# A Nanobody on the Face of a Mite Lysozyme

The surface covered by the binder is uneven and chemically mixed. A target strand runs across it, offering backbone, a histidine, a glutamine and greasy side chains. On one side is a helix carrying a lysine and a tryptophan; on the other are loops rich in glycine, with an arginine and an isoleucine. The target is lysozyme from Oppiidae, an enzyme that cuts bacterial cell walls, and the binder is a nanobody.

Target sequence: MGAKIITLIALALMNMSICTGRSINGAGLELLKVSEGFVADFYHDQIGLKTIGYGHACKWQGCDGIHPPISKAEGTKILMKDLVQFEKCVERLVPAGLNDNQFSACVDFAFNMGCGAFGGSDILKQLRANNRVGAADAFLKYDEAGGRRIEGLTVRRRKDRELFLA

Starting binder sequence: QVQLQESGGGSVQAGGSLKLSCAASGRISSLFAMGWFRQAPGQDREFVATIFDDGDTDYADSVKGRFTISRDNAKNTGYLQMNSLKPEDTAVYYCAAAESGYRVSNGGLPYWGQGTQVTVSS

Residues are numbered sequentially along each chain. All structures here were modelled, and whether an edit helped, hurt or left binding unchanged was judged by computation, not at the bench. Whether any of these designs really binds is unknown.

In the starting model, the binder's CDR2 placed Asp54 and Asp56 in salt bridges with target Lys59, while binder Thr50 and Phe52 met the strand. Binder CDR3 reached from that strand to the loops around target Ile150, and binder Phe32, in CDR1, rested on target Ile47 and Trp60.

## The far end of CDR3

The first round combined Gly108 to Pro with Pro110 to Phe, both late in the binder's CDR3. Gly108 made only faint contact with target Gln46, Ala145 and Ile150; Pro110 lay against target Gln46 and Ile47. Basically, the pair was predicted to push binding nowhere, and the starting design stayed in place. Pro108 now packed on Ile150, and Phe110 kept both of the old proline's neighbors. Binder Val104 lost its contact with target Asp45. Perhaps the added bulk mostly duplicated greasy contact that was already there.

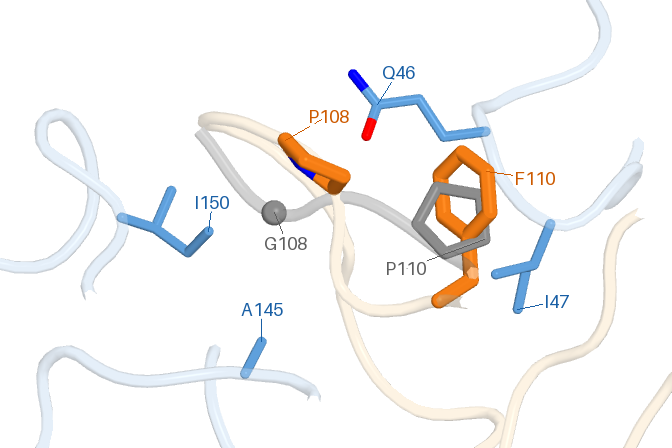
Gly108 to Pro and Pro110 to Phe near target Gln46, Ile47, Ala145 and Ile150, with the old side chains gray, the new ones orange and the target's residues blue. In every panel, a dashed line is a polar contact in that particular model; the text follows the consensus of the predictions, so the two can differ.

The second round made one edit, Leu109 to Glu. The leucine packed on target Ile150, at the edge of the glycine-rich loops. Applied to the best design so far, the edit was predicted to favor binding, by a plain margin, and it was carried forward. The backbone of Glu109 now hydrogen-bonded to target Arg148, though binder Asn106 lost its contact with Gly152. A likely reason is charge: an acidic residue suits a neighborhood containing an arginine better than a leucine does, even though no salt bridge appeared in this model.

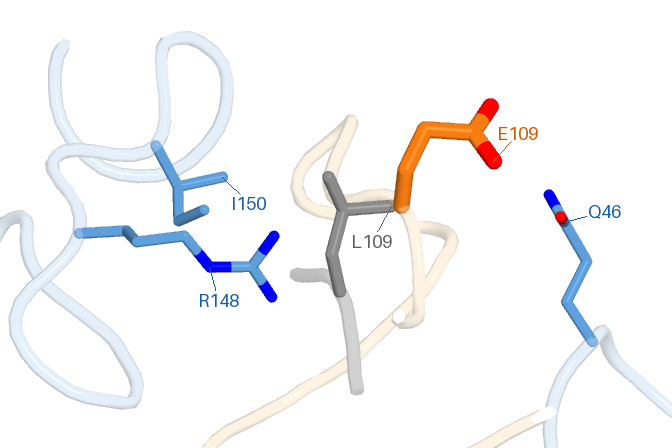
Leu109 to Glu beside target Gln46, Arg148 and Ile150.

## From CDR2 to the tip of CDR3

The next round made four edits: Asp58 to Glu in CDR2, and Ala96 to Ile, Tyr102 to Arg and Gly108 to Ala in CDR3. Asp58 hydrogen-bonded to target His44, and Tyr102 packed on target Ile47. Ala96 and Gly108 had only slight contact, with Gln46 and Ile150 respectively. For this variant, predicted affinity versus the best design so far was plainly higher, and all four edits were kept. Glu58 held the His44 hydrogen bond and also packed on that residue. Ile96 packed on Ile47, and the backbone of Ala108 hydrogen-bonded to Gln46. Arg102 made only a faint contact, with Met113. The larger greasy side chain at 96 may have helped, but the four edits were not separated.

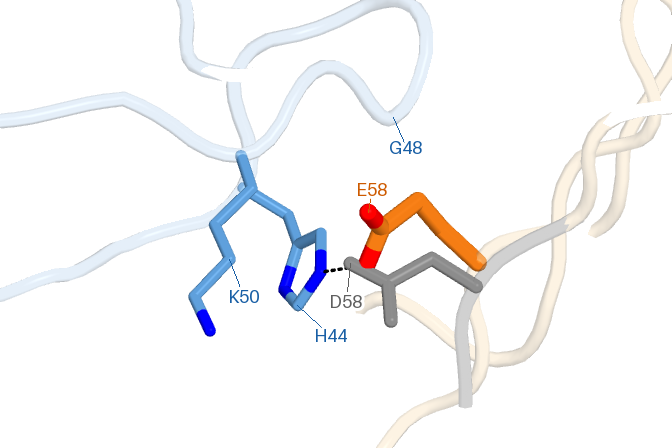
Asp58 to Glu near target His44, Gly48 and Lys50.

Ile28 to Val, in CDR1, was then paired with Ser105 to Gly, in CDR3. Ile28 had no steady contact with the target, whereas Ser105 hydrogen-bonded to target Glu36. The pair, compared with the best design so far, was predicted to enhance affinity for the target by a large margin, and became the new best. Val28 still touched nothing steadily. Gly105 gave up the Glu36 bond, but its backbone hydrogen-bonded to Gln46. Nearby, binder Arg102 now packed on target Trp60 and Phe86 and paired backbone to backbone with Gly114. Glycine's small size and flexibility may have let the loop settle this way, although no round tested it alone.

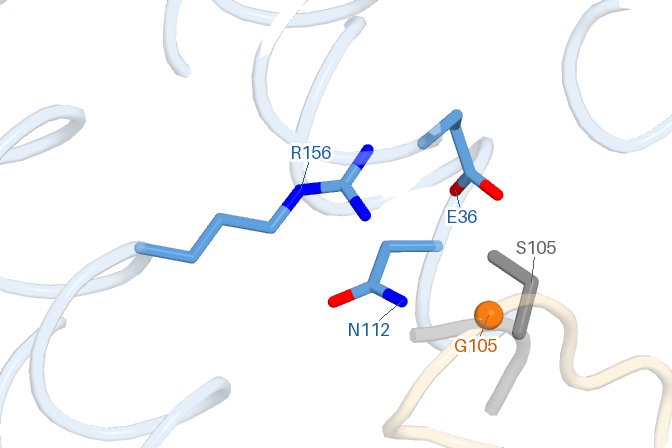
Ser105 to Gly near target Glu36, Asn112 and Arg156.

## The strand, the lysine and the glycine loop

Tyr59 to Asn, in CDR2, came with Pro110 to Tyr. Tyr59 only grazed target His44. Pro110 packed on target Gln46 and Ile47, and its backbone hydrogen-bonded to Arg148. Basically, this pair was predicted to push binding sharply downward, so it was dropped. Asn59 still only grazed His44, and Tyr110 kept its packing but not the bond to Arg148. Binder Arg103 gained a salt bridge with target Glu36, while Arg102 lost its backbone pairing with Gly114. The lost hydrogen bonds may explain part of the drop; the contacts do not show which edit mattered more.

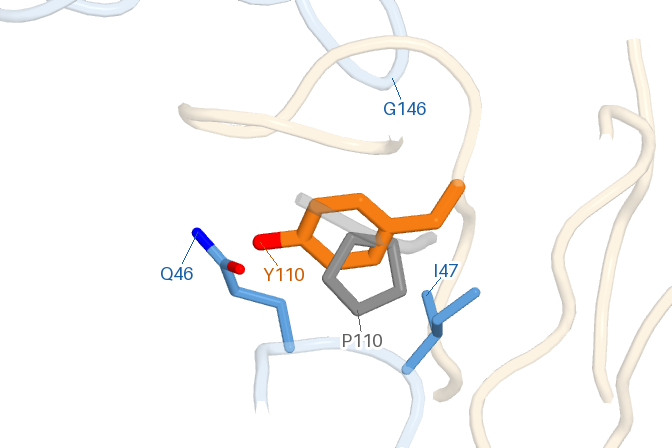
Pro110 to Tyr near target Gln46, Ile47 and Gly146.

The following round paired Asp54 to Tyr with Tyr111 to Trp. Asp54 formed a salt bridge with target Lys59; Tyr111, just after CDR3's proline, packed on target Gly146 and Gly147. Applied to the best design so far, the pair was predicted to disfavor binding strongly, and it was set aside. Tyr54 had no steady contact. Trp111 stayed on both glycines and added a side-chain hydrogen bond to the backbone of Gly146. Arg102, however, came away from Trp60 and Phe86. An uncharged tyrosine cannot replace aspartate's salt bridge, a plausible part of the loss.

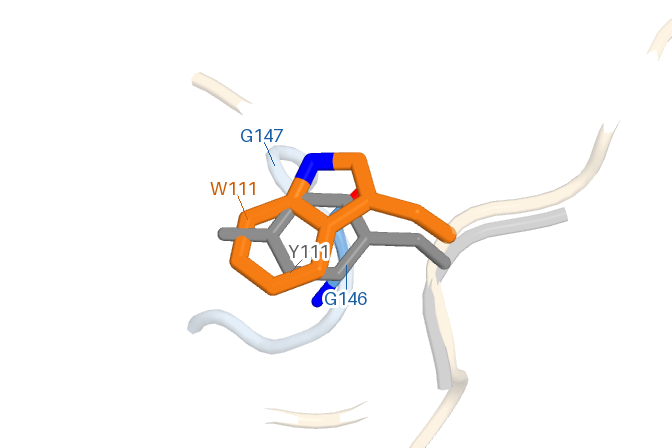
Tyr111 to Trp against target Gly146 and Gly147.

Four edits came next: Thr50 to Gly, Asp54 to Tyr and Tyr59 to Leu in CDR2, and Asn106 to Leu in CDR3. Thr50 packed on target Ile47 and hydrogen-bonded to its backbone, Asp54 held Lys59, Tyr59 grazed His44, and Asn106 packed on Ile150 and Leu153. For this variant, predicted affinity versus the best design so far was far lower, and it was rejected. The model could not place the binder reliably, so no new contacts can be read. Removing both the threonine side chain and the aspartate's charge probably weakened CDR2's hold, though the edits cannot be ranked.

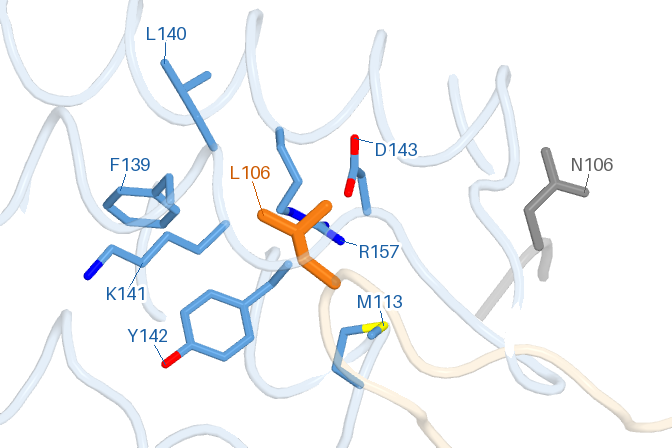
Asn106 to Leu, with the variant laid onto the earlier design's pose, near target Met113, Leu140, Tyr142 and Arg157.

Glu58 to Arg was then joined with Tyr111 to Arg. Glu58 hydrogen-bonded to and packed on target His44, and Tyr111 lay on target Gly146 and Gly147. The pair, compared with the best design so far, was predicted to reduce affinity for the target by a large margin, and was not kept. Again the binder's position was too uncertain to describe contacts. Two added positive charges probably sat poorly on a surface that already carries lysines and an arginine.

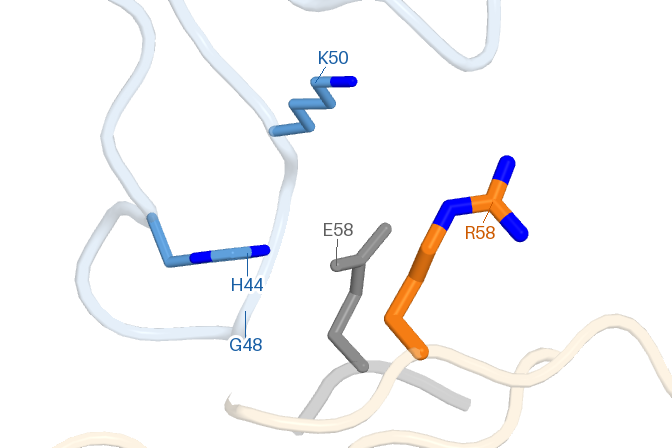
Glu58 to Arg near target His44, Gly48 and Lys50.

Asp54 to Val was tried together with Ile96 to Leu. Asp54 still held target Lys59 by a salt bridge, and Ile96 packed on target Ile47. Basically, the pair was predicted to push binding downward, plainly but not drastically, and the best design so far remained. Leu96 kept the Ile47 contact, while Val54 only brushed Lys59. Neighboring binder Asp53 took up a salt bridge with that lysine, yet the prediction still fell. The missing charge at 54 is the likelier cause, since the swap at 96 preserved its contact.

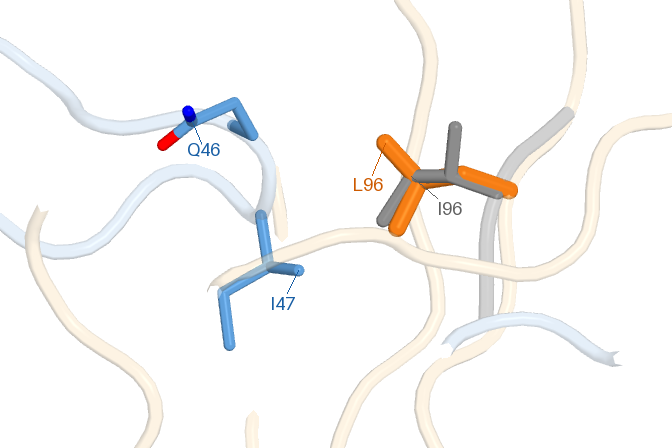
Ile96 to Leu near target Gln46 and Ile47.

## The tip of CDR3 around Arg102

Arg102 to Leu was tested alone. The arginine packed on target Trp60 and Phe86, its side chain hydrogen-bonded to the backbone of Phe111, and its own backbone paired with Gly114. Applied to the best design so far, the edit was predicted to disfavor binding, by a plain margin, and was discarded. Leu102 made only faint contact with Trp60 and Met113. Binder Arg103 moved onto Trp60 and Phe111, but Gly105 lost its bond to Gln46. Leucine's side chain cannot form hydrogen bonds, which fits the loss.

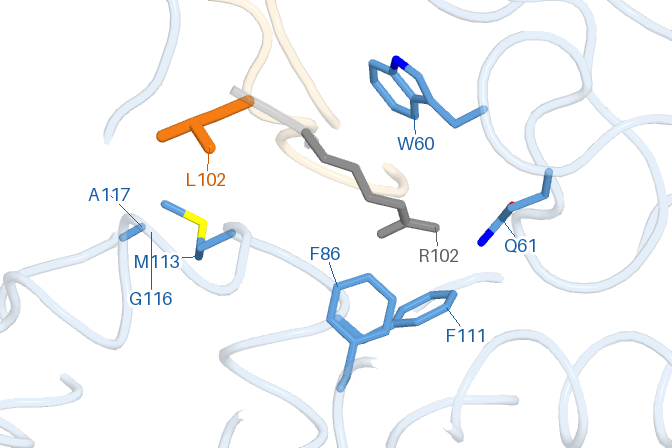
Arg102 to Leu near target Trp60, Phe86, Phe111 and Met113.

Another round joined Glu58 to Asp, Gly101 to Pro, Gly107 to Asp and Glu109 to Leu. Glu58 held target His44, while Gly101 and Gly107 made only light contacts. Glu109 now had a salt bridge with target Arg148, a hydrogen bond to Gln46 and a backbone pairing with Gly146. For this variant, predicted affinity versus the best design so far was far lower, so it was not adopted. The binder shifted on the target. Asp58 kept His44, Pro101 packed on Trp60, and Asp107 gained contacts with Ile150 and Gly152. Leu109 kept only Ile150, and Arg102 left Trp60 and Phe86. Losing the acid facing Arg148 probably contributed.

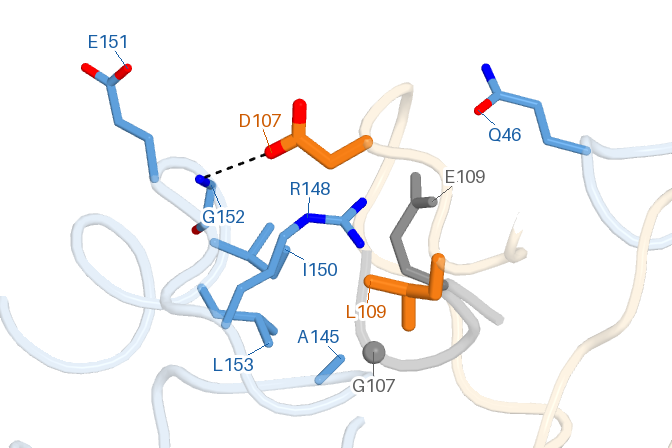
Glu109 to Leu and Gly107 to Asp near target Gln46, Arg148, Ile150 and Gly152.

Phe32 to Ile, Asp54 to Glu, Gly101 to Arg and Arg102 to Gly were then combined. Phe32 packed on target Ile47, Leu49, Lys59 and Trp60; Asp54 held Lys59; Gly101 grazed Trp60; and Arg102 had the contacts already described. The four edits, compared with the best design so far, were predicted to reduce affinity for the target plainly, and were abandoned. The binder shifted again. Glu54 kept its salt bridge, but Ile32 touched only Trp60. Arg101 packed on Trp60, while Gly102 touched nothing steadily. An arginine one position earlier apparently did not make up for the side chains lost at 32 and 102.

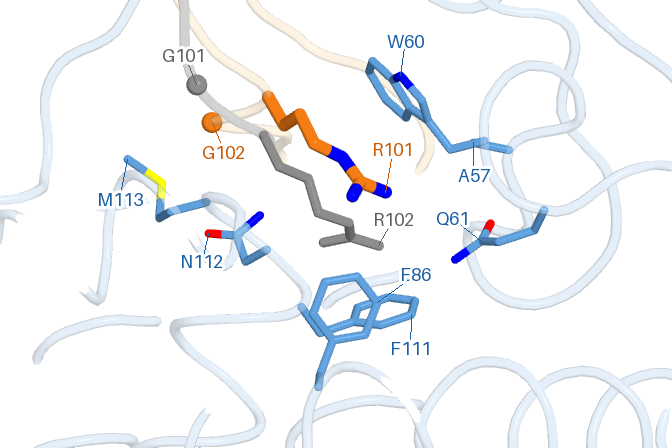
Arg102 to Gly and Gly101 to Arg, with the old binder laid onto the new pose, near target Trp60, Phe86, Phe111 and Met113.

Val104 to Ala was paired with Glu109 to Asp. Val104 packed on target Phe111 and used its backbone to bond with Asn112; Glu109 held Arg148, Gln46 and Gly146. Basically, the pair was predicted to push binding nowhere, and the best design so far was left unchanged. Ala104 retained its packing and backbone bonds. Asp109 kept the salt bridge and both hydrogen bonds, losing only its contact with Ala145. The shorter acid carries the same charge, which may be why so little changed.

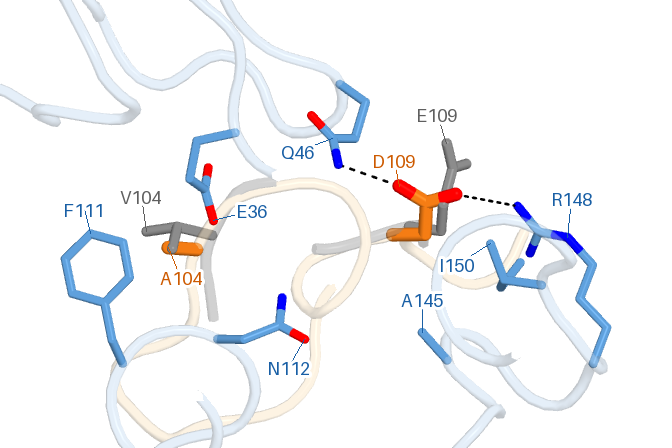
Glu109 to Asp and Val104 to Ala near target Gln46, Phe111, Asn112 and Arg148.

Gly101 to Asp next accompanied Arg102 to Lys. Gly101 only grazed target Trp60, beside Arg102's broad set of contacts. Applied to the best design so far, the pair was predicted to disfavor binding, again plainly, and was passed over. Asp101 packed on Trp60. Lys102 reached Met113 and Gly114 but lost Trp60, Phe86 and the bond to Phe111's backbone. Lysine kept the positive charge without keeping arginine's contacts, but this pair alone could not show which edit was responsible.

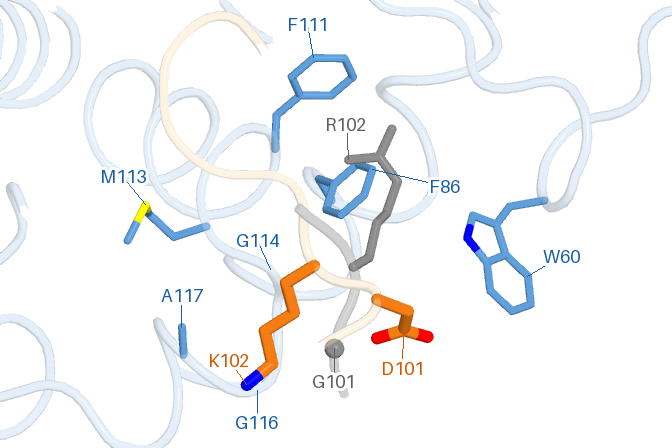
Arg102 to Lys and Gly101 to Asp near target Trp60, Phe86, Phe111 and Met113.

Gly101 to Asp was also tried alone, with Arg102 intact. As before, the glycine only grazed target Trp60. For this variant, predicted affinity versus the best design so far was plainly lower, and the glycine stayed. Asp101 packed on Trp60, but Arg102 lost that tryptophan and its backbone pairing with Gly114. A side chain at 101 may compete with Arg102 for space. The aspartate was therefore enough to cause a loss by itself, leaving lysine's share in the previous pair unsettled.

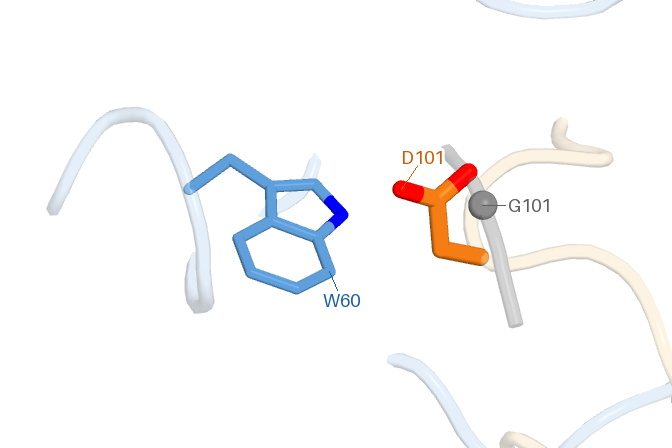
Gly101 to Asp beside target Trp60.

## Across CDR2 and the base of CDR3

One round spread four edits along the interface: Phe52 to Tyr, Glu58 to Ile, Ile96 to Val and Tyr111 to Asn. Phe52 packed on target Leu49 and Lys59, Glu58 held His44, Ile96 packed on Ile47, and Tyr111 lay on Gly146 and Gly147. The set, compared with the best design so far, was predicted to reduce affinity for the target by a large margin, and was turned down. No reliable placement emerged, so the new contacts are unknown. Isoleucine at 58 cannot hydrogen-bond to His44 through its side chain, one probable weakness among several changes.

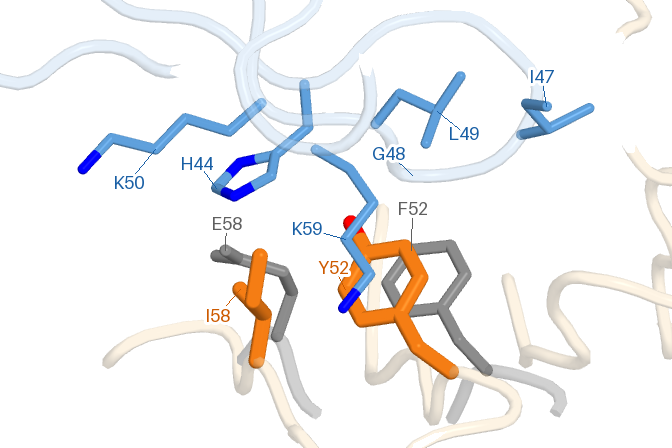
Phe52 to Tyr and Glu58 to Ile near target His44, Leu49, Lys50 and Lys59.

## What this surface asks of a binder

The overall best was the design reached with Val28 and Gly105, predicted to bind far better than the start.

Final binder sequence: QVQLQESGGGSVQAGGSLKLSCAASGRVSSLFAMGWFRQAPGQDREFVATIFDDGDTEYADSVKGRFTISRDNAKNTGYLQMNSLKPEDTAVYYCIAAESGRRVGNGAEPYWGQGTQVTVSS

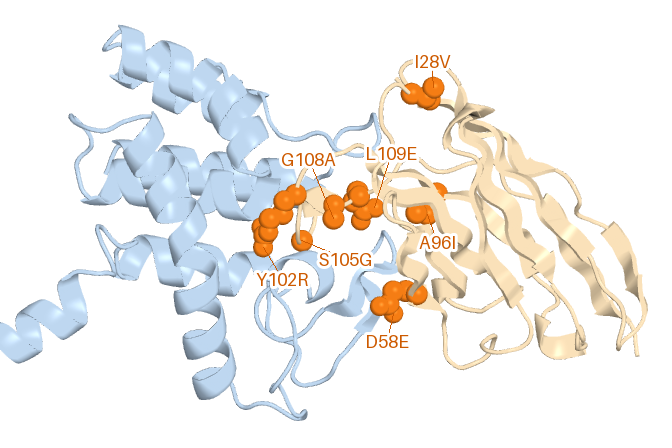
The whole final complex, with the target pale blue, the binder pale orange and the side chains that differ from the start shown as orange spheres.

The predictions favored an acid at binder position 109, facing target Arg148. Glutamate beat leucine when tested alone, and aspartate appeared to serve about as well. At 102 they favored arginine, which combines packing on Trp60 and Phe86 with a hydrogen bond to the backbone of Phe111; leucine alone was worse, and lysine was never isolated. Position 101 was best left as glycine: aspartate alone hurt, and proline and arginine appeared only in losing combinations.

In CDR2, an acid at 54 suited target Lys59. Tyrosine and valine there accompanied losses, while glutamate preserved the salt bridge within a losing set. An acid at 58 suited His44, where arginine and isoleucine came with large losses. Thr50 and Phe52 are sensible to keep, though neither was tested alone. A greasy residue at 96 fits against Ile47, and an aromatic at 111 fits against the glycine loop, but even tryptophan there came in a losing pair. Gly105 arrived with the largest gain, shared with Val28.

What the predictions advise against is adding positive charge near the lysines and arginine, giving up the acids that face them, or crowding Arg102.